Substitutions in a nanobody against a Synechococcales nucleotidyl transferase domain protein

The target was the polymerase nucleotidyl transferase domain-containing protein from Synechococcales.

Target sequence: MTSIPPPLVTREALRAFTQRLVEHLAPQKVILFGSQARGRARWDSDADILVVMPFEGSSFEQRLTMLQVGASSFPVDLLLCRPEAAAQRYDWGDPFIREALDHGEVLHG

Starting nanobody, numbered sequentially rather than by an antibody scheme: EVQLVESGGGLVQPGGSLRLSCAASGFTLDDYVMAWFRQAPGKEREGVSGINIRRGFTYYADSVKGRFTISSDNAKNTVYLQMNSLRPEDTAVYYCARSVDDKSEFFYEAEYVYWGKGTLVTVSS

A model of the two together, with the target as the first chain:
């Protein structure tokens, strides 16, 4: 027996989360990045997820909707970005957008 | 109570410099995105620069990149906009704004829930 708890984030859980987002919200991209994507996650690490999709208004309200729709049983650090903003931030050198788009694991799109 | 008070505006000749300040009260700067917007007469308000202190990242509109620098002083709970090599097209009322949280996008007005009253910058011979 190991003394290390099982990971909170699994690929099965990520697929289920992503599938629910795709079915209800039709995002353009869903990308896992950070420690989970690099294989360096601890048992209790968050899932860093970039979602690219058009939306009106506040990204805060849209992120709340996504968390409700995704119904994750694991901790999610959700970044939401409009498609035109993702391209612009990539060009600006935003390290989080570049990490996700260049090195992330594509879950959808 | 959240308040944002801009200062440092004025009249300056082309090629000159100004430093704008945004004194914040009622919240901690690094829990949010802080941004400067500007509105020239007869034009739509546009984003100028933003700072996400917690994530350590700054953004600039293409029109000001290389000339303007955004910074913060957390001890004074104040955000600054250093404006160098000023041009007549920089003439505008400059507004400080605070977002909903530290994950907000920079140059979309809908992300910002608190706004200062603005400070006028005039660049003219």
């Amino acid at each position: 027996m190991t003394s290390i708890p099982p990971p909170l984030v699994t690929r099965e859980a990520l697929r289920a989360f992503t599938q629910r987002l795709v079915e209800h919200l039709a995002p353009q991209k869903v990308i896992l990045f950070g420690s989970q994507a690099r294989g360096r996650a601890r048992w209790d690490s968050d899932a860093d997820i970039l979602v690219v999709m058009p939306f009106e208004g506040s990204s805060f309200e849209q992120r709340l909707t996504m968390l409700q729709v995704g119904a994750s049983s694991f901790p999610v650090d959700l970044l939401l970005c409009r498609p035109e903003a993702a391209a612009q931030r990539y060009d600006w050198g935003d390290p989080f957008i570049r990490e996700a788009l260049d090195h992330g694991e594509v879950l959808h799109g | 109570e959240v308040q944002l008070v801009e200062s440092g505006g004025g009249l300056v000749q082309p090629g000159g410099s100004l430093r704008l300040s945004c004194a914040a009260s009622g919240f901690t700067l690094d829990d949010y995105v802080m941004a400067w917007f500007r509105q020239a007469p007869g034009k739509e308000r546009e984003g100028v620069s933003g700072i996400n202190i917690r994530r350590g990242f700054t953004y600039y509109a293409d029109s000001v990149k290389g000339r303007f620098t955004i910074s913060s002083d957390n001890a004074k709970n104040t955000v600054y906009l250093q404006m160098n090599s000023l041009r007549p097209e920089d003439t505008a009322v400059y507004y400080c704004a605070r977002s909903v949280d530290d994950k907000s996008e920079f140059f979309y007005e809908a992300e910002y829930v608190y706004w200062g009253k603005g400070t006028l910058v005039t660049v003219s011979s």

All structures and changes in binding came from computational prediction, not measurement.

1. The first design changed the binder's F to I at position 106 and A to S at position 110, both in CDR3. F106 had grazed target W92, and A110 had rested against target G57. Predicted affinity improved, and this design became the reference. I106 brushed target R89, while S110 kept its packing and hydrogen-bonded to the G57 backbone. The added hydroxyl plausibly helped, although neither substitution was tested alone.

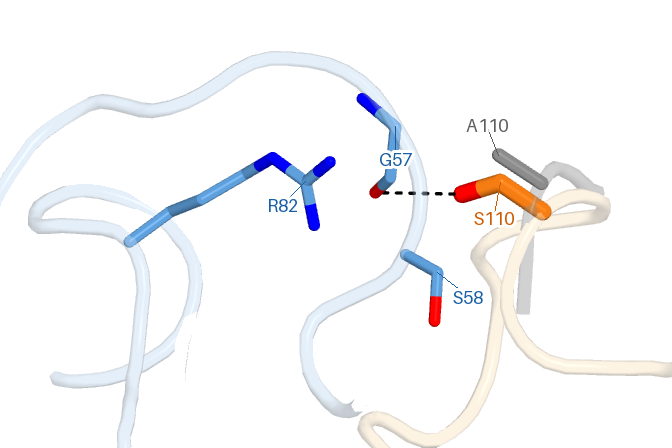
A to S at position 110 with target G57, S58 and R82; the old side chain is gray, the new one orange and the target blue. Dashes in these pictures mark polar contacts in a single prediction; the text counts only contacts that most of the models share.

2. F became L at position 57 in CDR2, and Y became L at position 108 in CDR3. F57 had lain across target G93, D94 and P95, and Y108 against target R82 and A85. The prediction flagged a possible large loss of affinity. No reliable complex emerged; leucine may have lacked the broad, flat surface needed at one or both sites.

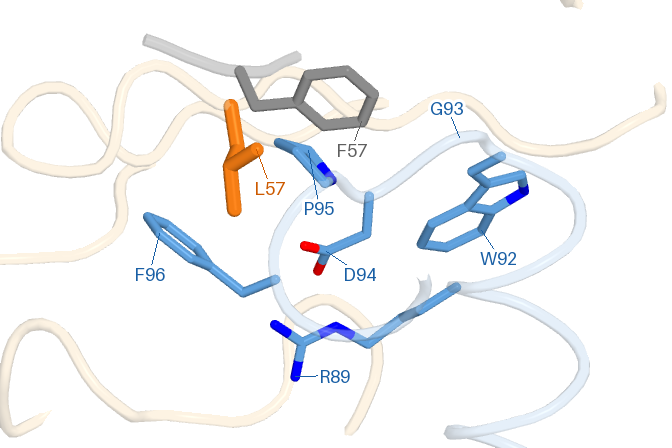
F to L at position 57, with target G93, D94 and P95.

3. This design combined F to W at position 57, K to R at position 103 and E to W at position 111. F57 had covered target G93 to P95, K103 had formed a salt bridge with target D77, and E111 had hydrogen-bonded to target S59. Predicted recognition of the target was far poorer. The binder could not be placed with confidence, so crowding by the larger side chains remained only a possibility.

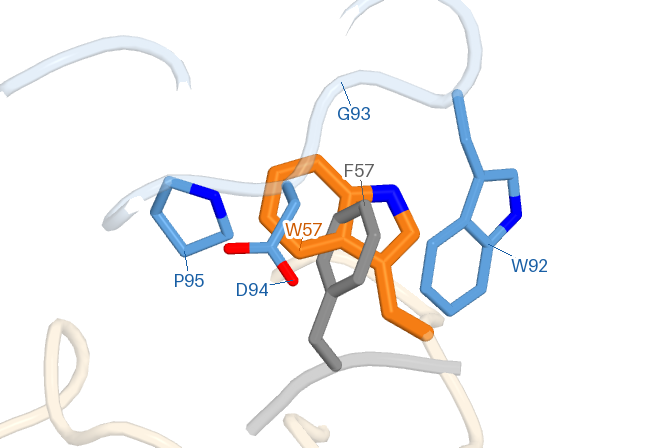
F to W at position 57, with target W92 to P95.

4. E became D at position 105 in CDR3. E105 had touched target C81 and held target R82 through a salt bridge and a hydrogen bond to its backbone. Modelled binding was severely impaired. D105 paired with target R82 and R89 but lost the backbone bond and the C81 contact. Since the charge was unchanged, glutamate's extra reach probably mattered.

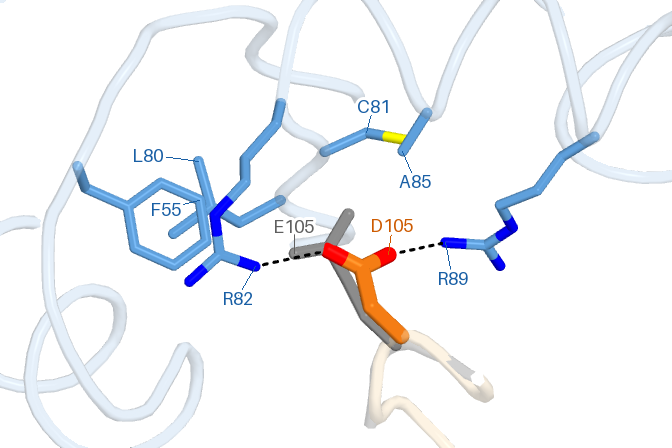
E to D at position 105, with target C81, R82 and R89.

5. F became Y at position 57, over target G93 to P95, and K became L at position 103, opposite target D77. The substitutions reduced predicted affinity. Y57 now lay against target P95 and F96, and L103 leaned on target R63 with no salt bridge. Either the altered ring contacts or the missing charge could have been responsible.

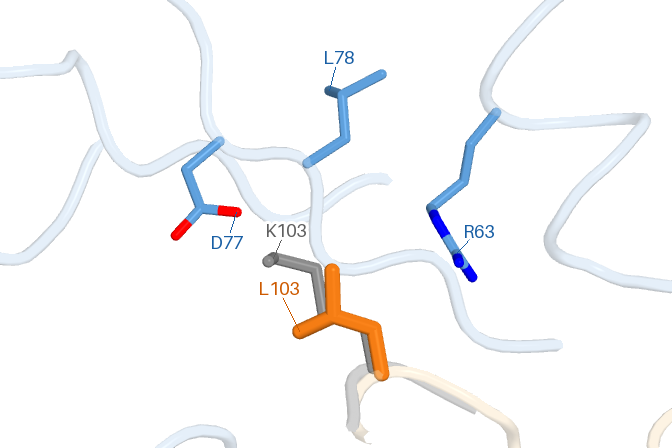
K to L at position 103, with target R63, D77 and L78.

6. N became M at position 52, a CDR2 site without stable target contact. Predicted affinity was roughly maintained, and the reference was kept. M52 only skimmed target R89, apparently too lightly to matter.

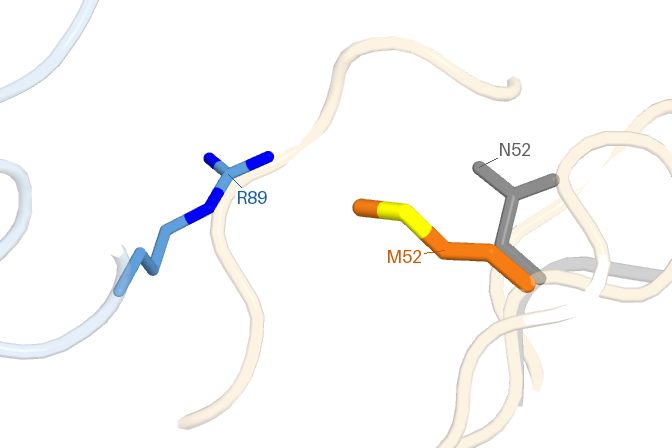
N to M at position 52, with target R89.

7. F became I at position 107, where the ring had packed against target W92. A possible large drop in affinity was predicted. I107 still met W92, and binder E105 and E111 gained contacts with target R89 and S58, respectively. However, binder F57 left target G93, and binder Y59 lost its hydrogen bond to target D94. The F107 ring may therefore have helped to seat CDR2.

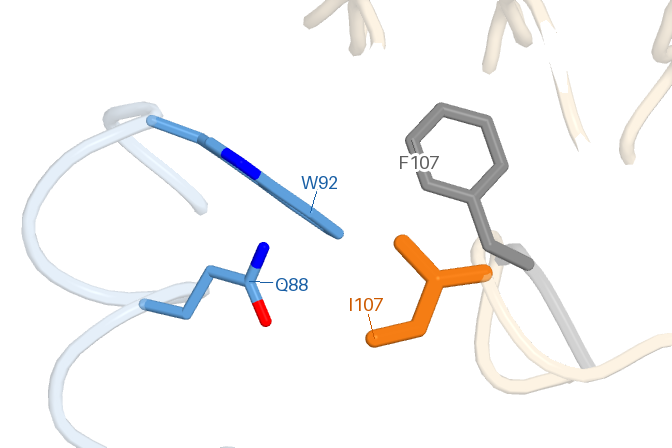
F to I at position 107, with target Q88 and W92.

8. The substitutions were E to H at position 105, F to V at position 107 and E to A at position 111. The original residues had engaged target C81 and R82, W92, and S59, respectively. Computed recognition was much poorer, and no dependable pose was found. Removing two carboxylates and a ring probably left CDR3 too little to hold with.

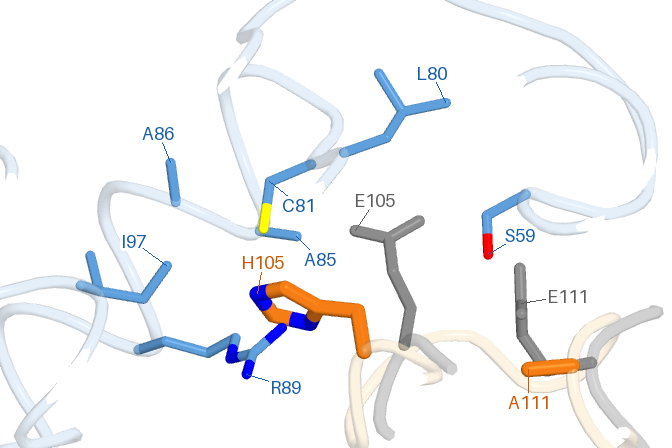
E to H at position 105 and E to A at position 111, overlaid on the reference pose with target S59, C81 and R89.

9. R became I at position 55, K became G at position 103, and I became L at position 106. R55 had rested on target F96, K103 had paired with target D77, and I106 had grazed target R89. Predicted binding was strongly impaired. I55 still met F96, the G103 backbone hydrogen-bonded to target R63, and binder Y108 bonded to target E84, but L106 made no lasting contact. The lost salt bridge or glycine's flexibility may have contributed.

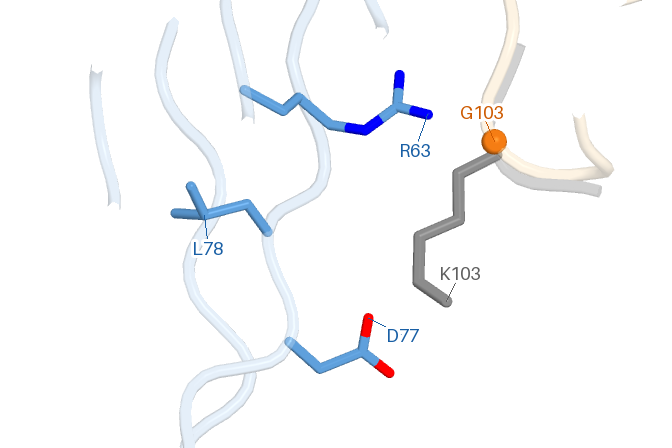
K to G at position 103, with target R63, D77 and L78.

10. V became I at position 100, against target F60, and Y became Q at position 108, against target R82 and A85. The substitutions greatly reduced expected affinity. I100 retained the F60 contact and binder E111 gained one with target S58, whereas Q108 scarcely reached R82. Loss of the tyrosine's packing seemed the likelier cause.

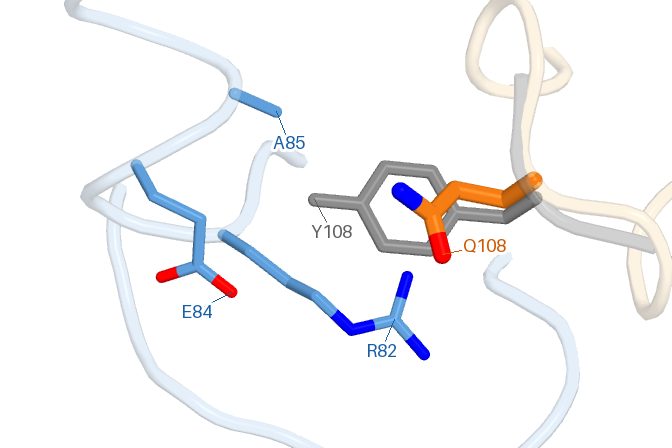
Y to Q at position 108, with target R82, E84 and A85.

11. R became I at position 55, where the CDR2 arginine had lain on target F96. Predicted affinity improved, making this the new reference. I55 contacted target P95 as well as F96, and this nonpolar patch presumably suited a hydrocarbon better than a charged group. The loss in design 9 thus probably involved position 103, 106 or both.

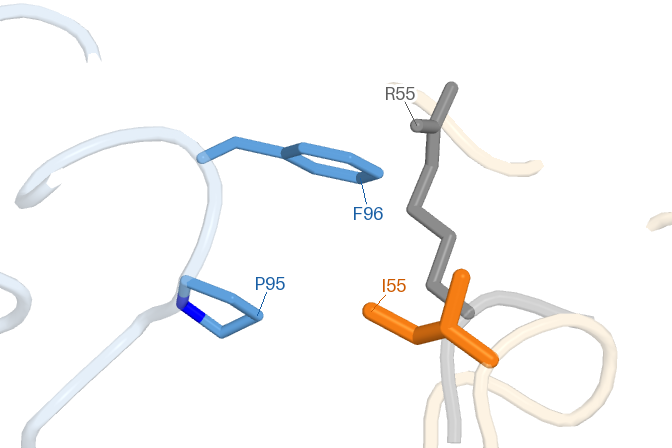
R to I at position 55, with target P95 and F96.

12. Y became R at position 59, and Y became H at position 108. Y59 had packed against target W92 and D94 and hydrogen-bonded to the latter; Y108 had covered target R82 and A85. The prediction pointed to a possible steep loss of affinity. Without a trustworthy structure, the loss could not be assigned to either tyrosine.

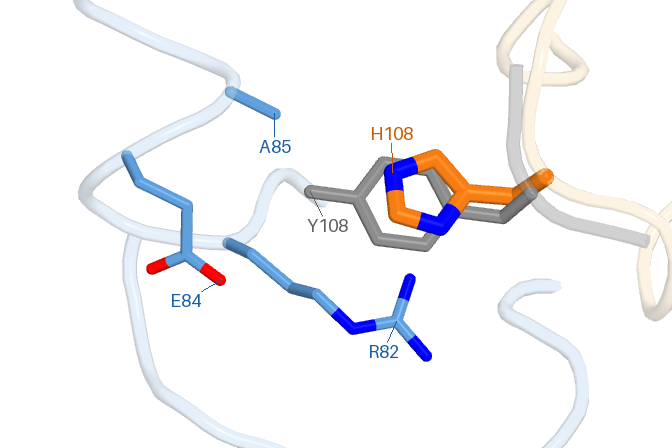
Y to H at position 108, with target R82, E84 and A85.

13. This design paired F to G at position 107, beside target W92, with Y to H at position 108, beside target R82 and A85. Modelled recognition was far poorer, and the pose was uncertain. Glycine offered W92 no side chain, although H108, shared with design 12, may also have been costly.

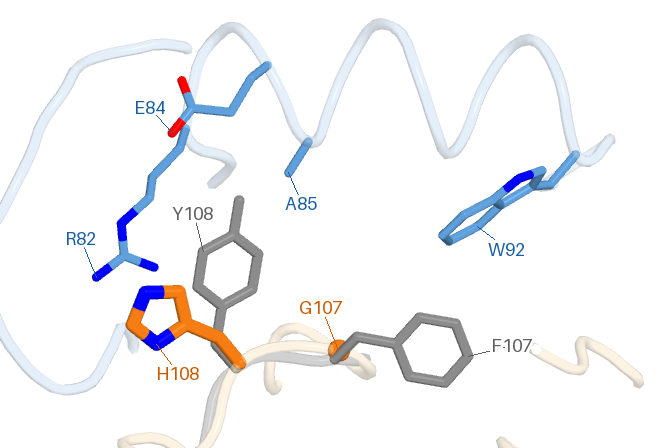
Y to H at position 108 and F to G at position 107, with target R82, A85 and W92.

14. The substitutions were E to Q at position 105, F to Y at position 107 and Y to M at position 108. E105 had bonded to target R82, F107 had met target W92, and Y108 had rested on target R82 and A85. Computed binding was heavily impaired, with no reliable placement. Neutral glutamine could not form the salt bridge, but its effect was not separable from the others.

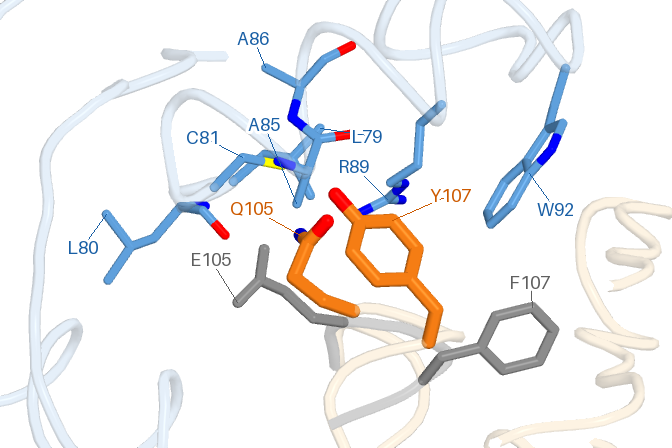
E to Q at position 105 and F to Y at position 107, overlaid on the reference pose with target C81, R89 and W92.

15. F became Y at position 57, K became W at position 103, and S became D at position 104. F57 had spanned target G93 to P95, K103 had paired with target D77, and S104 had brushed target S59, R63 and R89. The substitutions sharply reduced predicted affinity. Among many new contacts, Y57 bonded to the target W92 backbone, W103 lay against target L79, R89, F96 and I97, and D104 paired with R89. These apparently failed to offset losing the D77 salt bridge and binder Y108's contact with target A85.

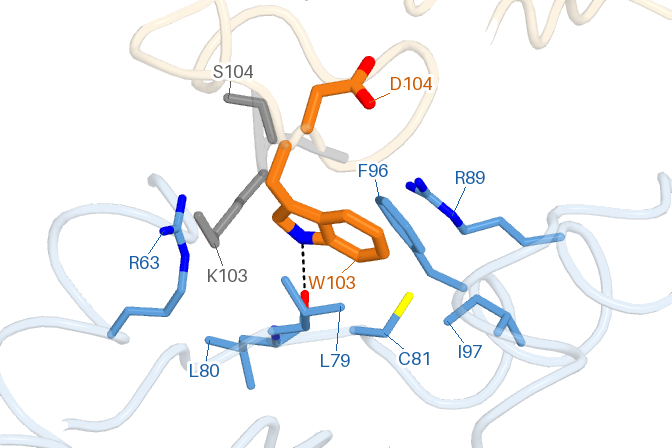
K to W at position 103 and S to D at position 104, with target L79, R89, F96 and I97.

16. This design combined V to I at position 33 in CDR1, N to M at position 52, and V to P at position 113 in CDR3. None of the original residues had touched the target consistently. Predicted affinity improved, and the design became the reference. M52 now packed against target F96, and binder I106 against target R89, while I33 and P113 made no stable contact. Because M52 had been neutral in design 6, any benefit from it may have depended on I55 or the accompanying substitutions.

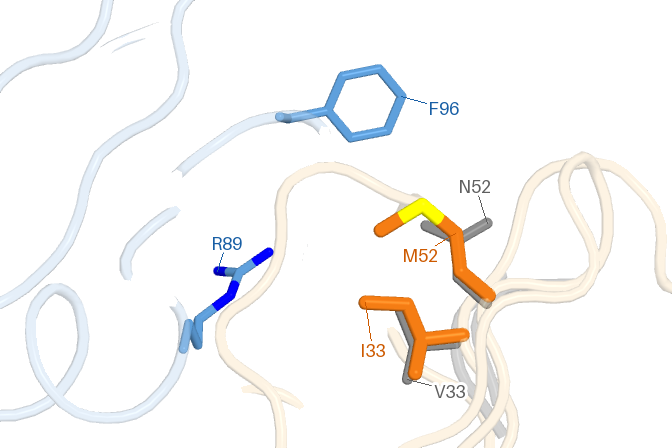
N to M at position 52 and V to I at position 33, with target R89 and F96.

17. E became L at position 111. E111 had packed against target S59 and hydrogen-bonded to both its side chain and its backbone. The computation flagged a possible large loss of affinity and gave no credible pose. Leucine's side chain cannot accept hydrogen bonds, which suggested that these had anchored the loop.

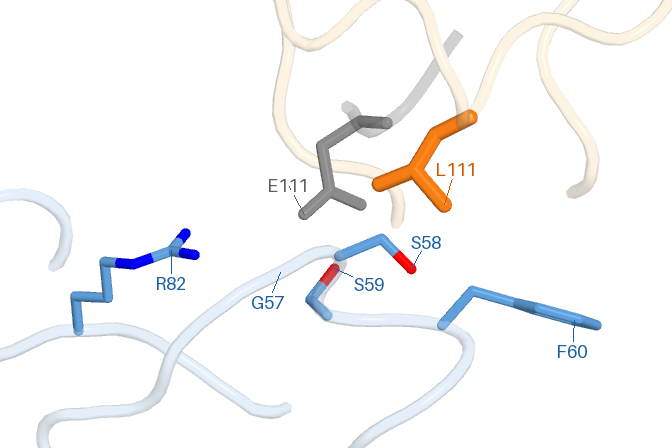
E to L at position 111, with target S58, S59 and R82.

18. M became I at position 34, a CDR1 site without lasting target contact, and V became F at position 100, against target F60. Predicted recognition was essentially intact, and the reference was retained. F100 reached target S58 as well as F60, but neither this nor contacts gained elsewhere brought a net benefit, suggesting a tolerant site.

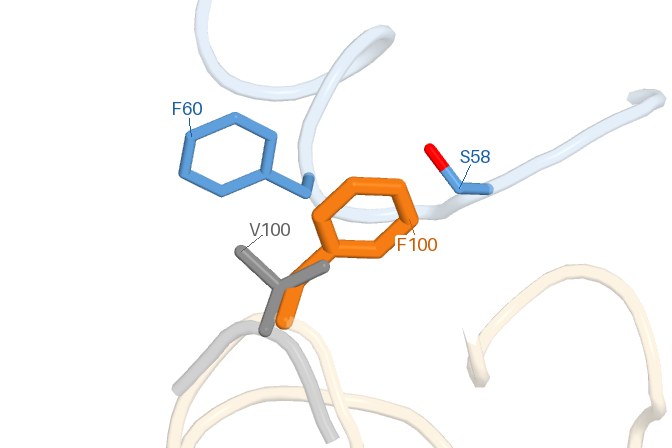
V to F at position 100, with target S58 and F60.

Design 16 was the best overall, with a confidently modelled interface and far better predicted binding than the starting nanobody. It carried I33, M52, I55, I106, S110 and P113.

Final sequence: EVQLVESGGGLVQPGGSLRLSCAASGFTLDDYIMAWFRQAPGKEREGVSGIMIRIGFTYYADSVKGRFTISSDNAKNTVYLQMNSLRPEDTAVYYCARSVDDKSEIFYESEYPYWGKGTLVTVSS

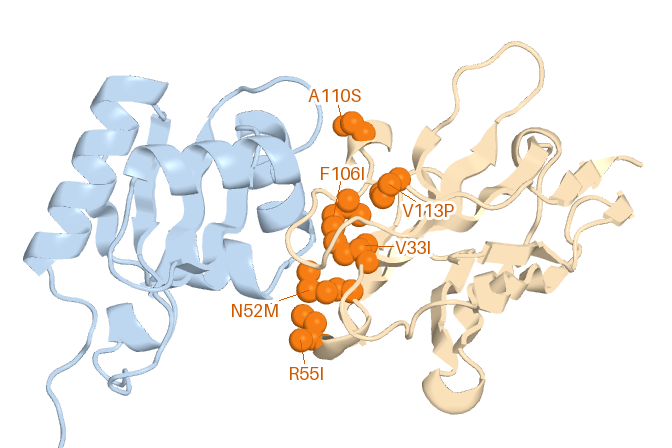
The final complex, with the target pale blue, the binder pale orange and the substituted side chains as orange spheres.

In CDR3, the predictions favored glutamate at 105 to reach target R82, phenylalanine at 107 against target W92, and glutamate at 111 to hydrogen-bond with target S59. Single substitutions supported each of these, as well as nonpolar isoleucine at 55 against target P95 and F96. Combined substitutions argued less directly for keeping the binder's aromatic F57 and Y59 over target W92 to P95, its Y108 over target R82 and A85, and its K103 opposite target D77. Binder M52, I106 and S110 accompanied gains, and binder D101, paired with target R63, went untested. The predictions disfavored shortening or neutralizing the anchoring glutamates, replacing interface rings with smaller side chains, and adding contacts at the expense of established ones.